# Mutations at the interface of a minibinder and a Paenibacillus DUF1934 protein

## The starting design

The starting design is a 63-residue minibinder whose two helices and long connecting loop lie against a DUF1934 domain-containing protein from Paenibacillus.

Target sequence: MHKPEAAPAPRPPVKVAVTVESRGGGQRTAYRTQGDWYDKGDRSFIRYAEPAKEYGRTTTIVNIGPASVKILRQGDIRSDMTFVQGELRIGYYETAQGRMELAVRTRSVRDTWSSARTGSAARVRRGAVELAYDLEVAGERAGTYHVKLTIQEELSS

Starting binder sequence: MNKKFRDFLEFLGNPITGKPSSNSISSRYFDREEFAKRMRALLKYAERKANGEDASPDEYFPD

Predicted structure:
């Protein structure tokens, strides 16, 4: 009796330019890096290495689903924040020094996806996730945040 | 409000960039040692608050 039907090989990820913009406290920050997009149909995973050295070796994974966004950090810093519109969700921020609970009250979650043809009919896919939320740490309101993550497919040649 | 305390909370609250959300042009870089000090201070402060103690951020985040 054969064991013939191996699962299909995973699709390779799509290389993307990742732009992250954040504002809060009247200030705006932004950075751009390169990452991988794993398109699973009803959800997408974006993986990129944090460029800032204060994180050491830390990878960020953004999980974008139909009704939620989850942002994980793995490595020297571990964190888990879940964003569901209108809900309070408890996450964490963990390091060698210990773990801190993060209380995230999501005001809005929006994701948009598009593709465009180039002059040669090649398609370039784009996506964006916009989050607005309030954060509380150790019983203290840390602020209201607006974060936008944008991905754009990179053409390899 | 204590500025160092607020800056650190804002840093922790930015899940994607890992940078403090205040003063976006700031090069206020937390090297690993400074980060560890602030994290320990925050954890101690949070423990006292959870125990119902009257703690102030100024005790843990001095200028």

Helix 1 rests on target Y93, V137, E140 and A142. In the loop, binder P15 and I16 sit against strand residues of the target, including V20, I71 and V147. Helix 2 runs past target Y93, Q97 and M100 and makes polar contacts with target E140.

All structures and binding changes described here are computed, not measured in the laboratory. Each trial mutates the baseline, the best design so far, and is compared with it.

## Contacts from the loop and both helices

Trial 1 makes F30Y in the binder loop, where the phenylalanine only grazes target E54. Predicted affinity increases, and F30Y enters the baseline. Y30 now has a backbone hydrogen bond with target Y55. Tyrosine keeps the ring and adds a hydroxyl, which may suit this partly polar edge and help the loop settle.

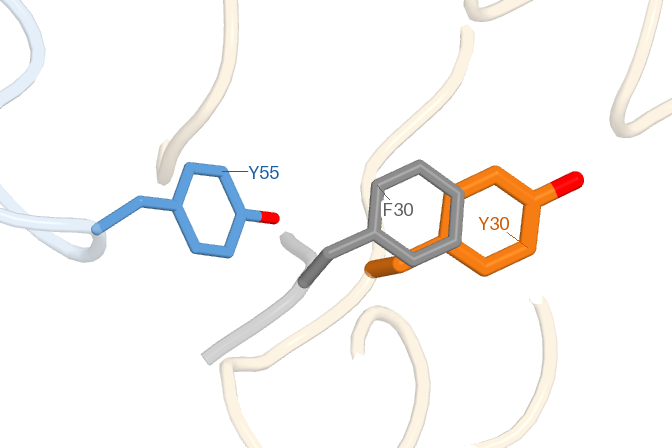
F30Y beside target Y55, with the old side chain gray, the new one orange and target residues blue, as in all close-ups. The close-ups each come from a single predicted structure, whose polar contacts are dashed; the text follows the consensus of the predictions, so the two can differ.

Trial 2 introduces L42N in helix 2, replacing a leucine that lies against target M100. The predicted effect is strongly negative, and no reliable binding pose emerges. A polar amide is probably a poor partner for the nonpolar methionine.

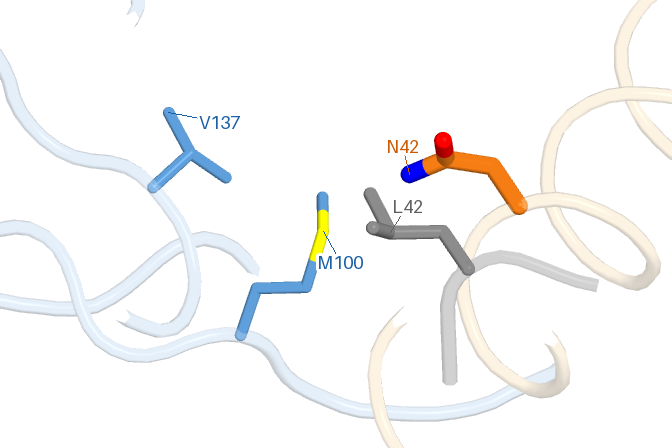
L42N with target M100 and V137.

Trial 3 combines E10D/F11M in helix 1. Binder E10 contacts target G25 and has a backbone hydrogen bond with target Y145, while binder F11 brushes target Q27 and Y55. The pair is predicted to be highly deleterious, leaving the binder's placement uncertain. Aspartate's shorter reach and weaker preference for helices could be responsible, as could loss of the ring.

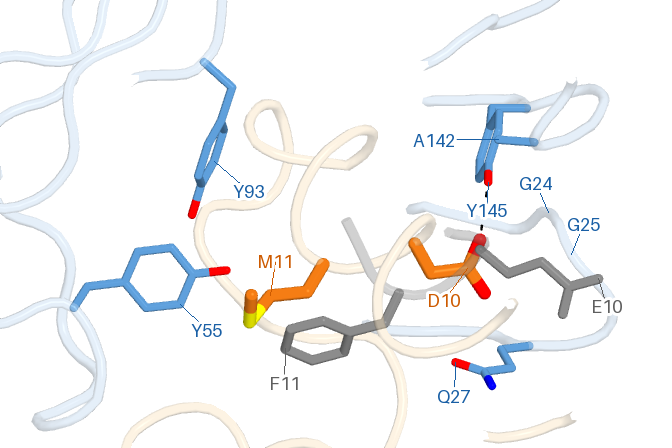
E10D/F11M near target G25, Q27, Y55 and Y145.

In trial 4, K49S replaces the helix 2 lysine that forms a salt bridge with target E140. Predicted affinity decreases sharply, and the complex has no dependable model. Serine is short and uncharged, so the missing ion pair is the likely cause.

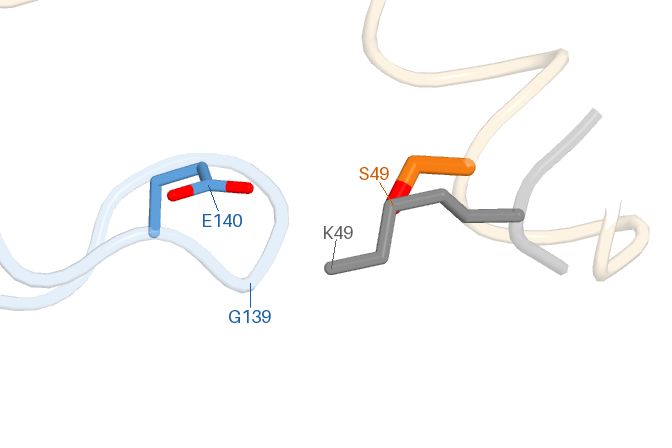
K49S beside target G139 and E140.

Trial 5 tests L9Y in helix 1, where the leucine nestles against target V137, E140 and A142. The change is computed to be very unfavorable, with no well-defined pose. A rigid phenol ring may be too large for this patch.

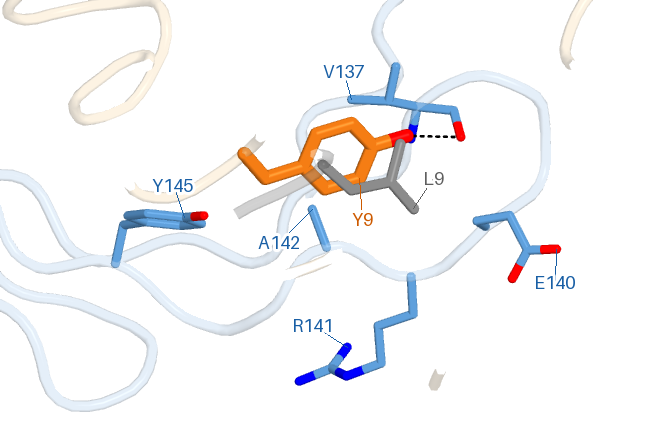
L9Y among target V137, E140, A142 and Y145.

## The face of helix 2

Trial 6 pairs F35W/L43D. Binder F35 rests on target Y55, Y93 and T95, and binder L43 on target Q97, G98 and M100. Predicted affinity decreases greatly, and the binder cannot be placed with confidence. Tryptophan may crowd the tyrosines, or aspartate may put a charge on a surface that suits leucine; the two effects are not separated.

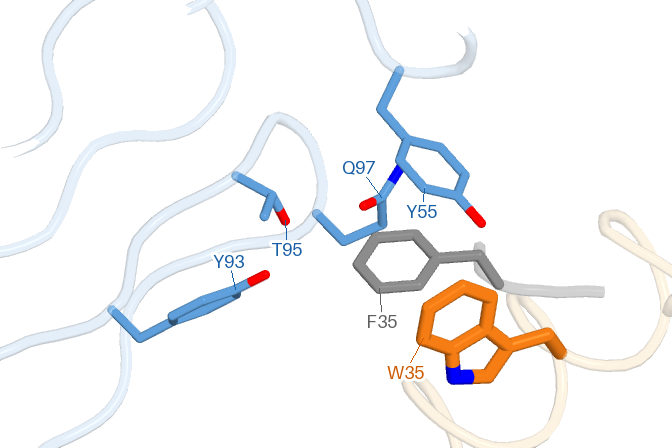
F35W near target Y55, Y93, T95 and Q97, with the variant superimposed on the baseline pose.

Trial 7, Y45A/K49E, alters two binder residues that engage target E140, the tyrosine through packing and a hydrogen bond and the lysine through its salt bridge. The predicted effect is severely negative, and no trustworthy pose remains. Alanine cannot supply the hydrogen bond, and glutamate probably repels the target's carboxylate. Given the K49S result, losing the lysine could be enough.

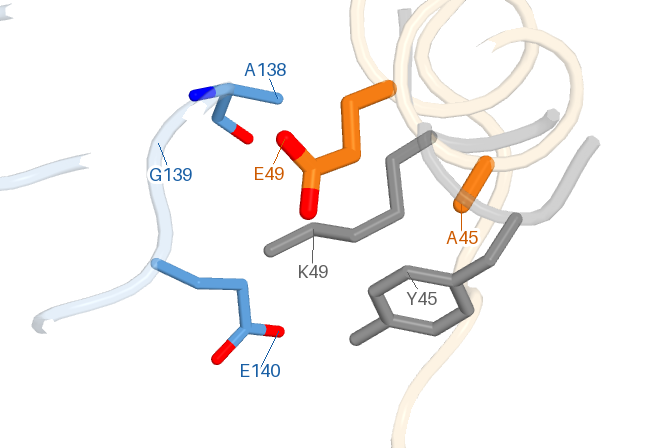
Y45A/K49E with target A138, G139 and E140.

Trial 8 changes only the leucine over target Q97, G98 and M100, with L43R. This is predicted to be strongly deleterious and yields no convincing complex. Both charged replacements at this position occur in poorly ranked designs, suggesting a need for nonpolar packing, although only arginine is tested alone.

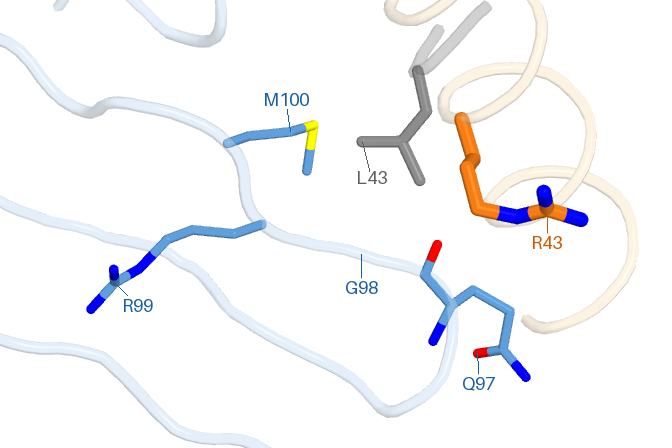
L43R against the target segment from Q97 to M100.

Trial 9 makes F35H, replacing the ring that contacts target Y55, Y93 and T95. The mutation is predicted to be beneficial and joins F30Y in the baseline. H35 packs against target Y55, I77 and Y93 and forms a hydrogen bond with the last of these. Binder Y45 also shifts its packing from target E140 to A138. The compact imidazole probably helps by retaining ring contacts while offering the target tyrosine a polar partner.

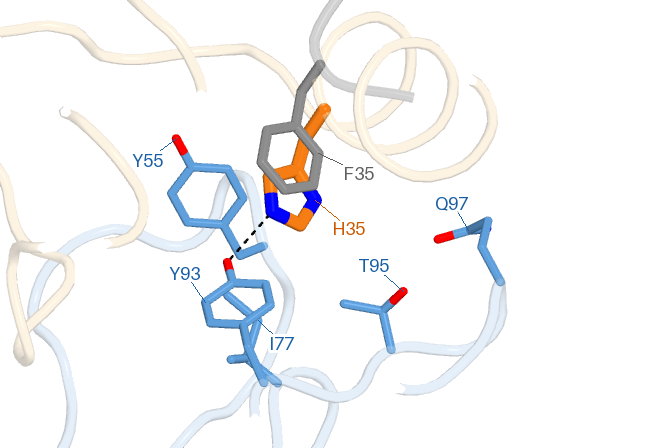
F35H among target Y55, I77, Y93 and T95.

Trial 10 introduces L42Y, where the baseline leucine touches target M100 and V137. Predicted affinity decreases substantially. The tyrosine keeps both contacts, reaches target E140 and hydrogen-bonds to the backbone of target V137. However, binder L9 loses target E140, binder E10 loses its backbone bond with target Y145, and binder I25 leaves target R28. Other contacts form, but the larger ring seems to disturb the overall fit. Together with L42N, this suggests a site suited to a medium-sized aliphatic residue.

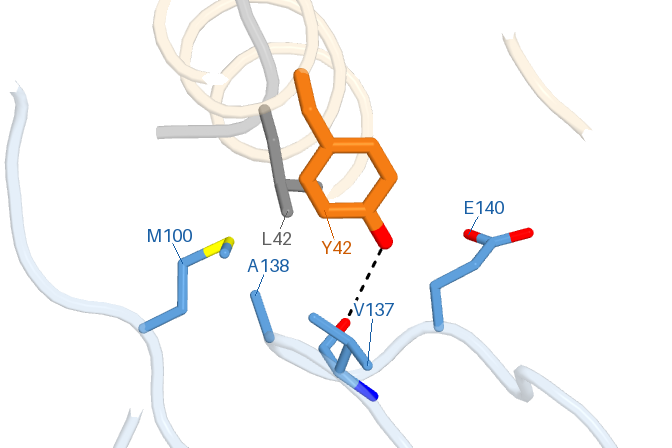
L42Y with target M100, V137, A138 and E140.

## The connecting loop and helix 2

Trial 11 combines G18S/R40E. Binder G18, in the loop, lightly touches target Y31 and E50 through A52, while binder R40, in helix 2, lies against target Q97. The combination is computed to be highly unfavorable, and its pose is uncertain. The loop may need glycine's backbone freedom, or the charge reversal may be poorly tolerated.

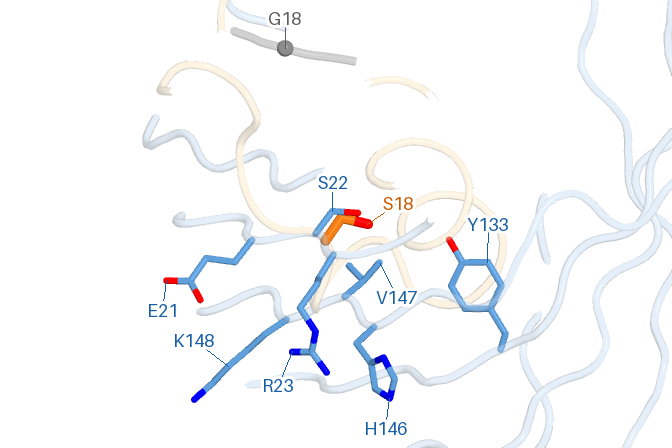
G18S near target E21, S22, Y133 and V147, with the variant superimposed on the baseline pose.

Trial 12 tests I25M/M39L. Binder I25, in the loop, contacts target R28, and binder M39, in helix 2, contacts target Y93 and Q97. The predicted effect is negative and large. M25 makes no lasting contact with the target, while L39 sits against target T95, Q97 and M100, away from Y93. Binder H35 loses target I77, and binder Y45 moves its packing back to target E140. Both substitutions remain hydrophobic, so altered shape is a plausible cause, though neither can be singled out.

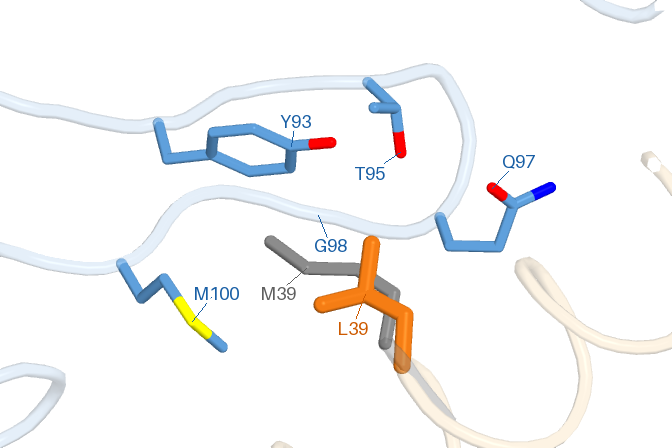
M39L with target Y93, T95, Q97 and M100.

Trial 13 makes K49R at the salt bridge to target E140. The exchange is predicted to be neutral, and the baseline keeps lysine. Arginine preserves the salt bridge, and binder I16 picks up contacts with target S22 and T29. Set beside the serine and glutamate variants, this suggests that a long, positively charged side chain is what matters here.

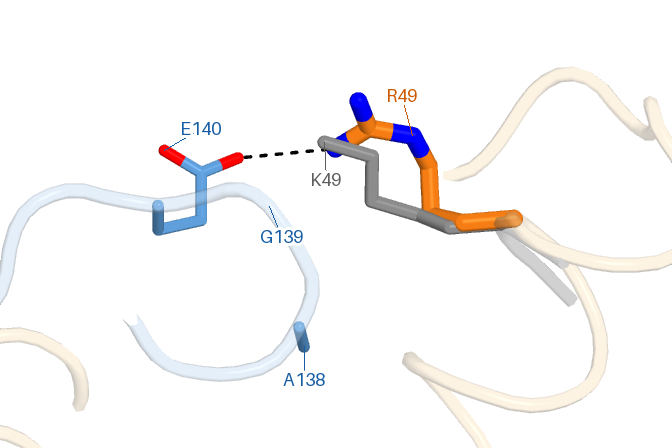
K49R beside target A138, G139 and E140.

Trial 14, Y29L/Y45F, replaces two binder tyrosines. Y29, in the loop, hydrogen-bonds to target E54 and packs against it and target Y55. Y45 touches target A138 and hydrogen-bonds to target E140. Predicted affinity decreases. L29 has no persistent partner, and F45 contacts target A138 and E140 without the hydrogen bond. Contacts also shift around binder L9, E10 and I16. Removing two hydrogen bonds to glutamates probably accounts for the decline, but their shares are unknown.

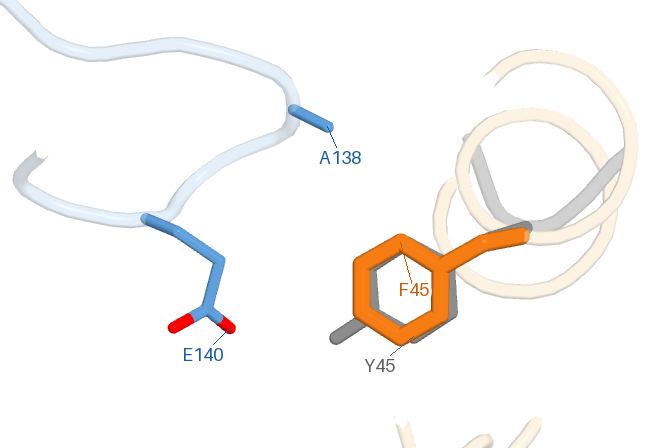
Y45F with target A138 and E140.

Trial 15 pairs Y30R/A46M. Binder Y30 has its backbone hydrogen bond with target Y55, and binder A46, in helix 2, touches target M100. The pair is predicted to be markedly deleterious. R30 forms no stable contact, and M46 lies against target A138 and E140 instead of M100. The loop's contacts also rearrange, with binder I16 leaving target Y31 and binder I25 leaving target R28. Either the lost ring or the added bulk could unsettle the fit.

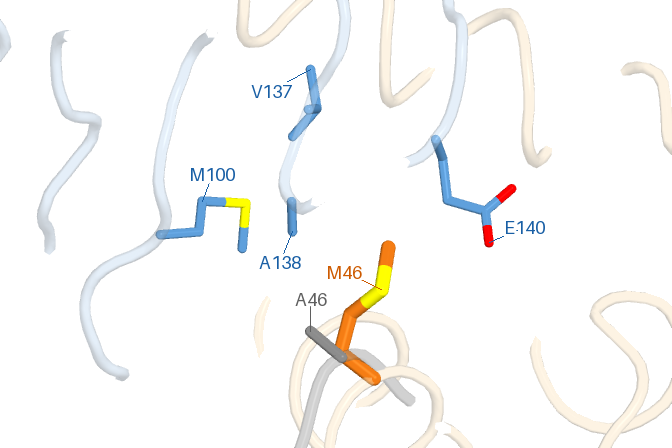
A46M among target M100, V137, A138 and E140.

## Target Y93, Q97 and the strands beneath the loop

Trial 16 introduces L12K/A36E. Binder L12, in helix 1, rests on target Y93, and binder A36, in helix 2, on target Q97. Predicted affinity decreases steeply, with no credible pose. Each mutation puts a charge in place of a nonpolar contact, and either might be costly to bury.

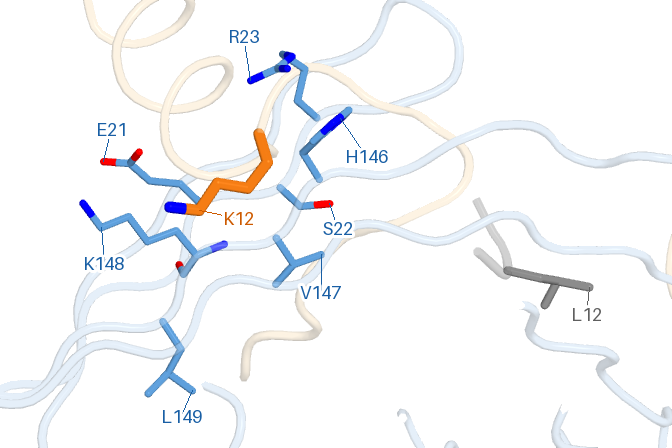
L12K near target E21, S22, V147 and L149, with the variant superimposed on the baseline pose.

Trial 17 makes A36L alone, at the alanine facing target Q97. It is computed to be strongly unfavorable, and the binder's position is unresolved. Leucine and glutamate are both larger than alanine, so the helix may pass too close to the target here to accommodate either.

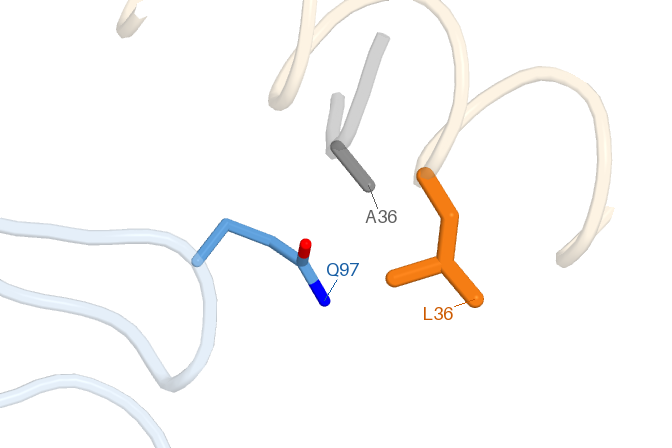
A36L beside target Q97.

Trial 18 combines I16F/R32K. In the baseline, binder I16 contacts target V20 and Y31. Binder R32, in helix 2, touches target Y55, hydrogen-bonds to the backbone of target E54 and forms a salt bridge with target D76. The predicted effect is positive, and both mutations are retained. F16 spans target V20, Y31, I71, V147 and L149, whereas K32 only skims target E54 and Y55, and binder I25 stops packing against target R28. The phenyl ring may fill the hydrophobic patch better, but neither mutation is tested alone, and the contacts reveal no advantage for lysine.

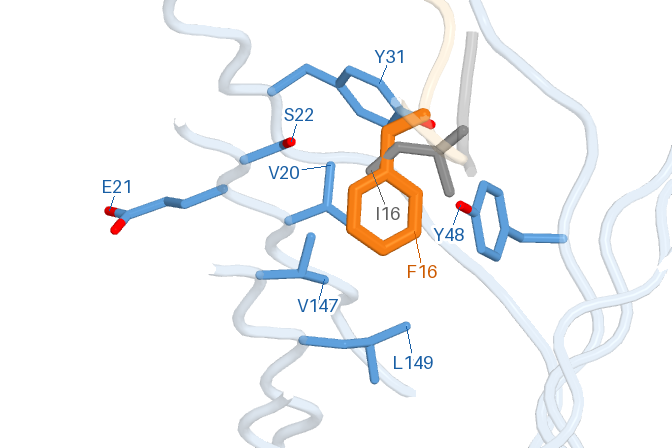
I16F among target V20, Y31, Y48, V147 and L149.

## What the predictions favor at this target

The best design carries I16F/F30Y/R32K/F35H. Its predicted binding is much better than that of the starting design, and its interface is modelled with confidence.

Final binder sequence: MNKKFRDFLEFLGNPFTGKPSSNSISSRYYDKEEHAKRMRALLKYAERKANGEDASPDEYFPD

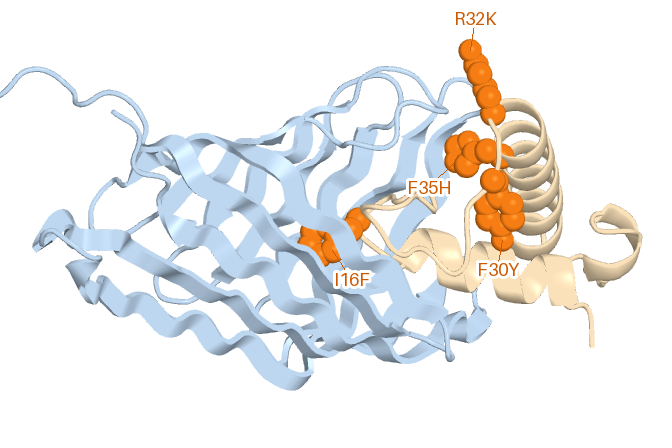
The final complex, with the target pale blue, the binder pale orange and side chains that differ from the start as orange spheres.

The predictions favor aromatic residues at three binder positions: tyrosine at 30 beside target Y55, histidine at 35 for packing and hydrogen bonding with target Y93, and phenylalanine at 16 over the target's hydrophobic strands. The last is supported only in combination with R32K.

Elsewhere they favor leucine at binder positions 9, 42 and 43, covering the region around target M100 and V137, and a small alanine at binder position 36 against target Q97. Target E140 is best met by lysine or arginine at binder position 49. Paired mutations give weaker support for keeping binder L12 and M39 against target Y93, and the hydroxyls of binder Y29 and Y45 near the target's glutamates.

The changes to avoid, according to the predictions, are extra bulk at binder positions 9, 36 and 42, polar or charged replacements for the leucines at 42 and 43, and loss of the positive charge at 49.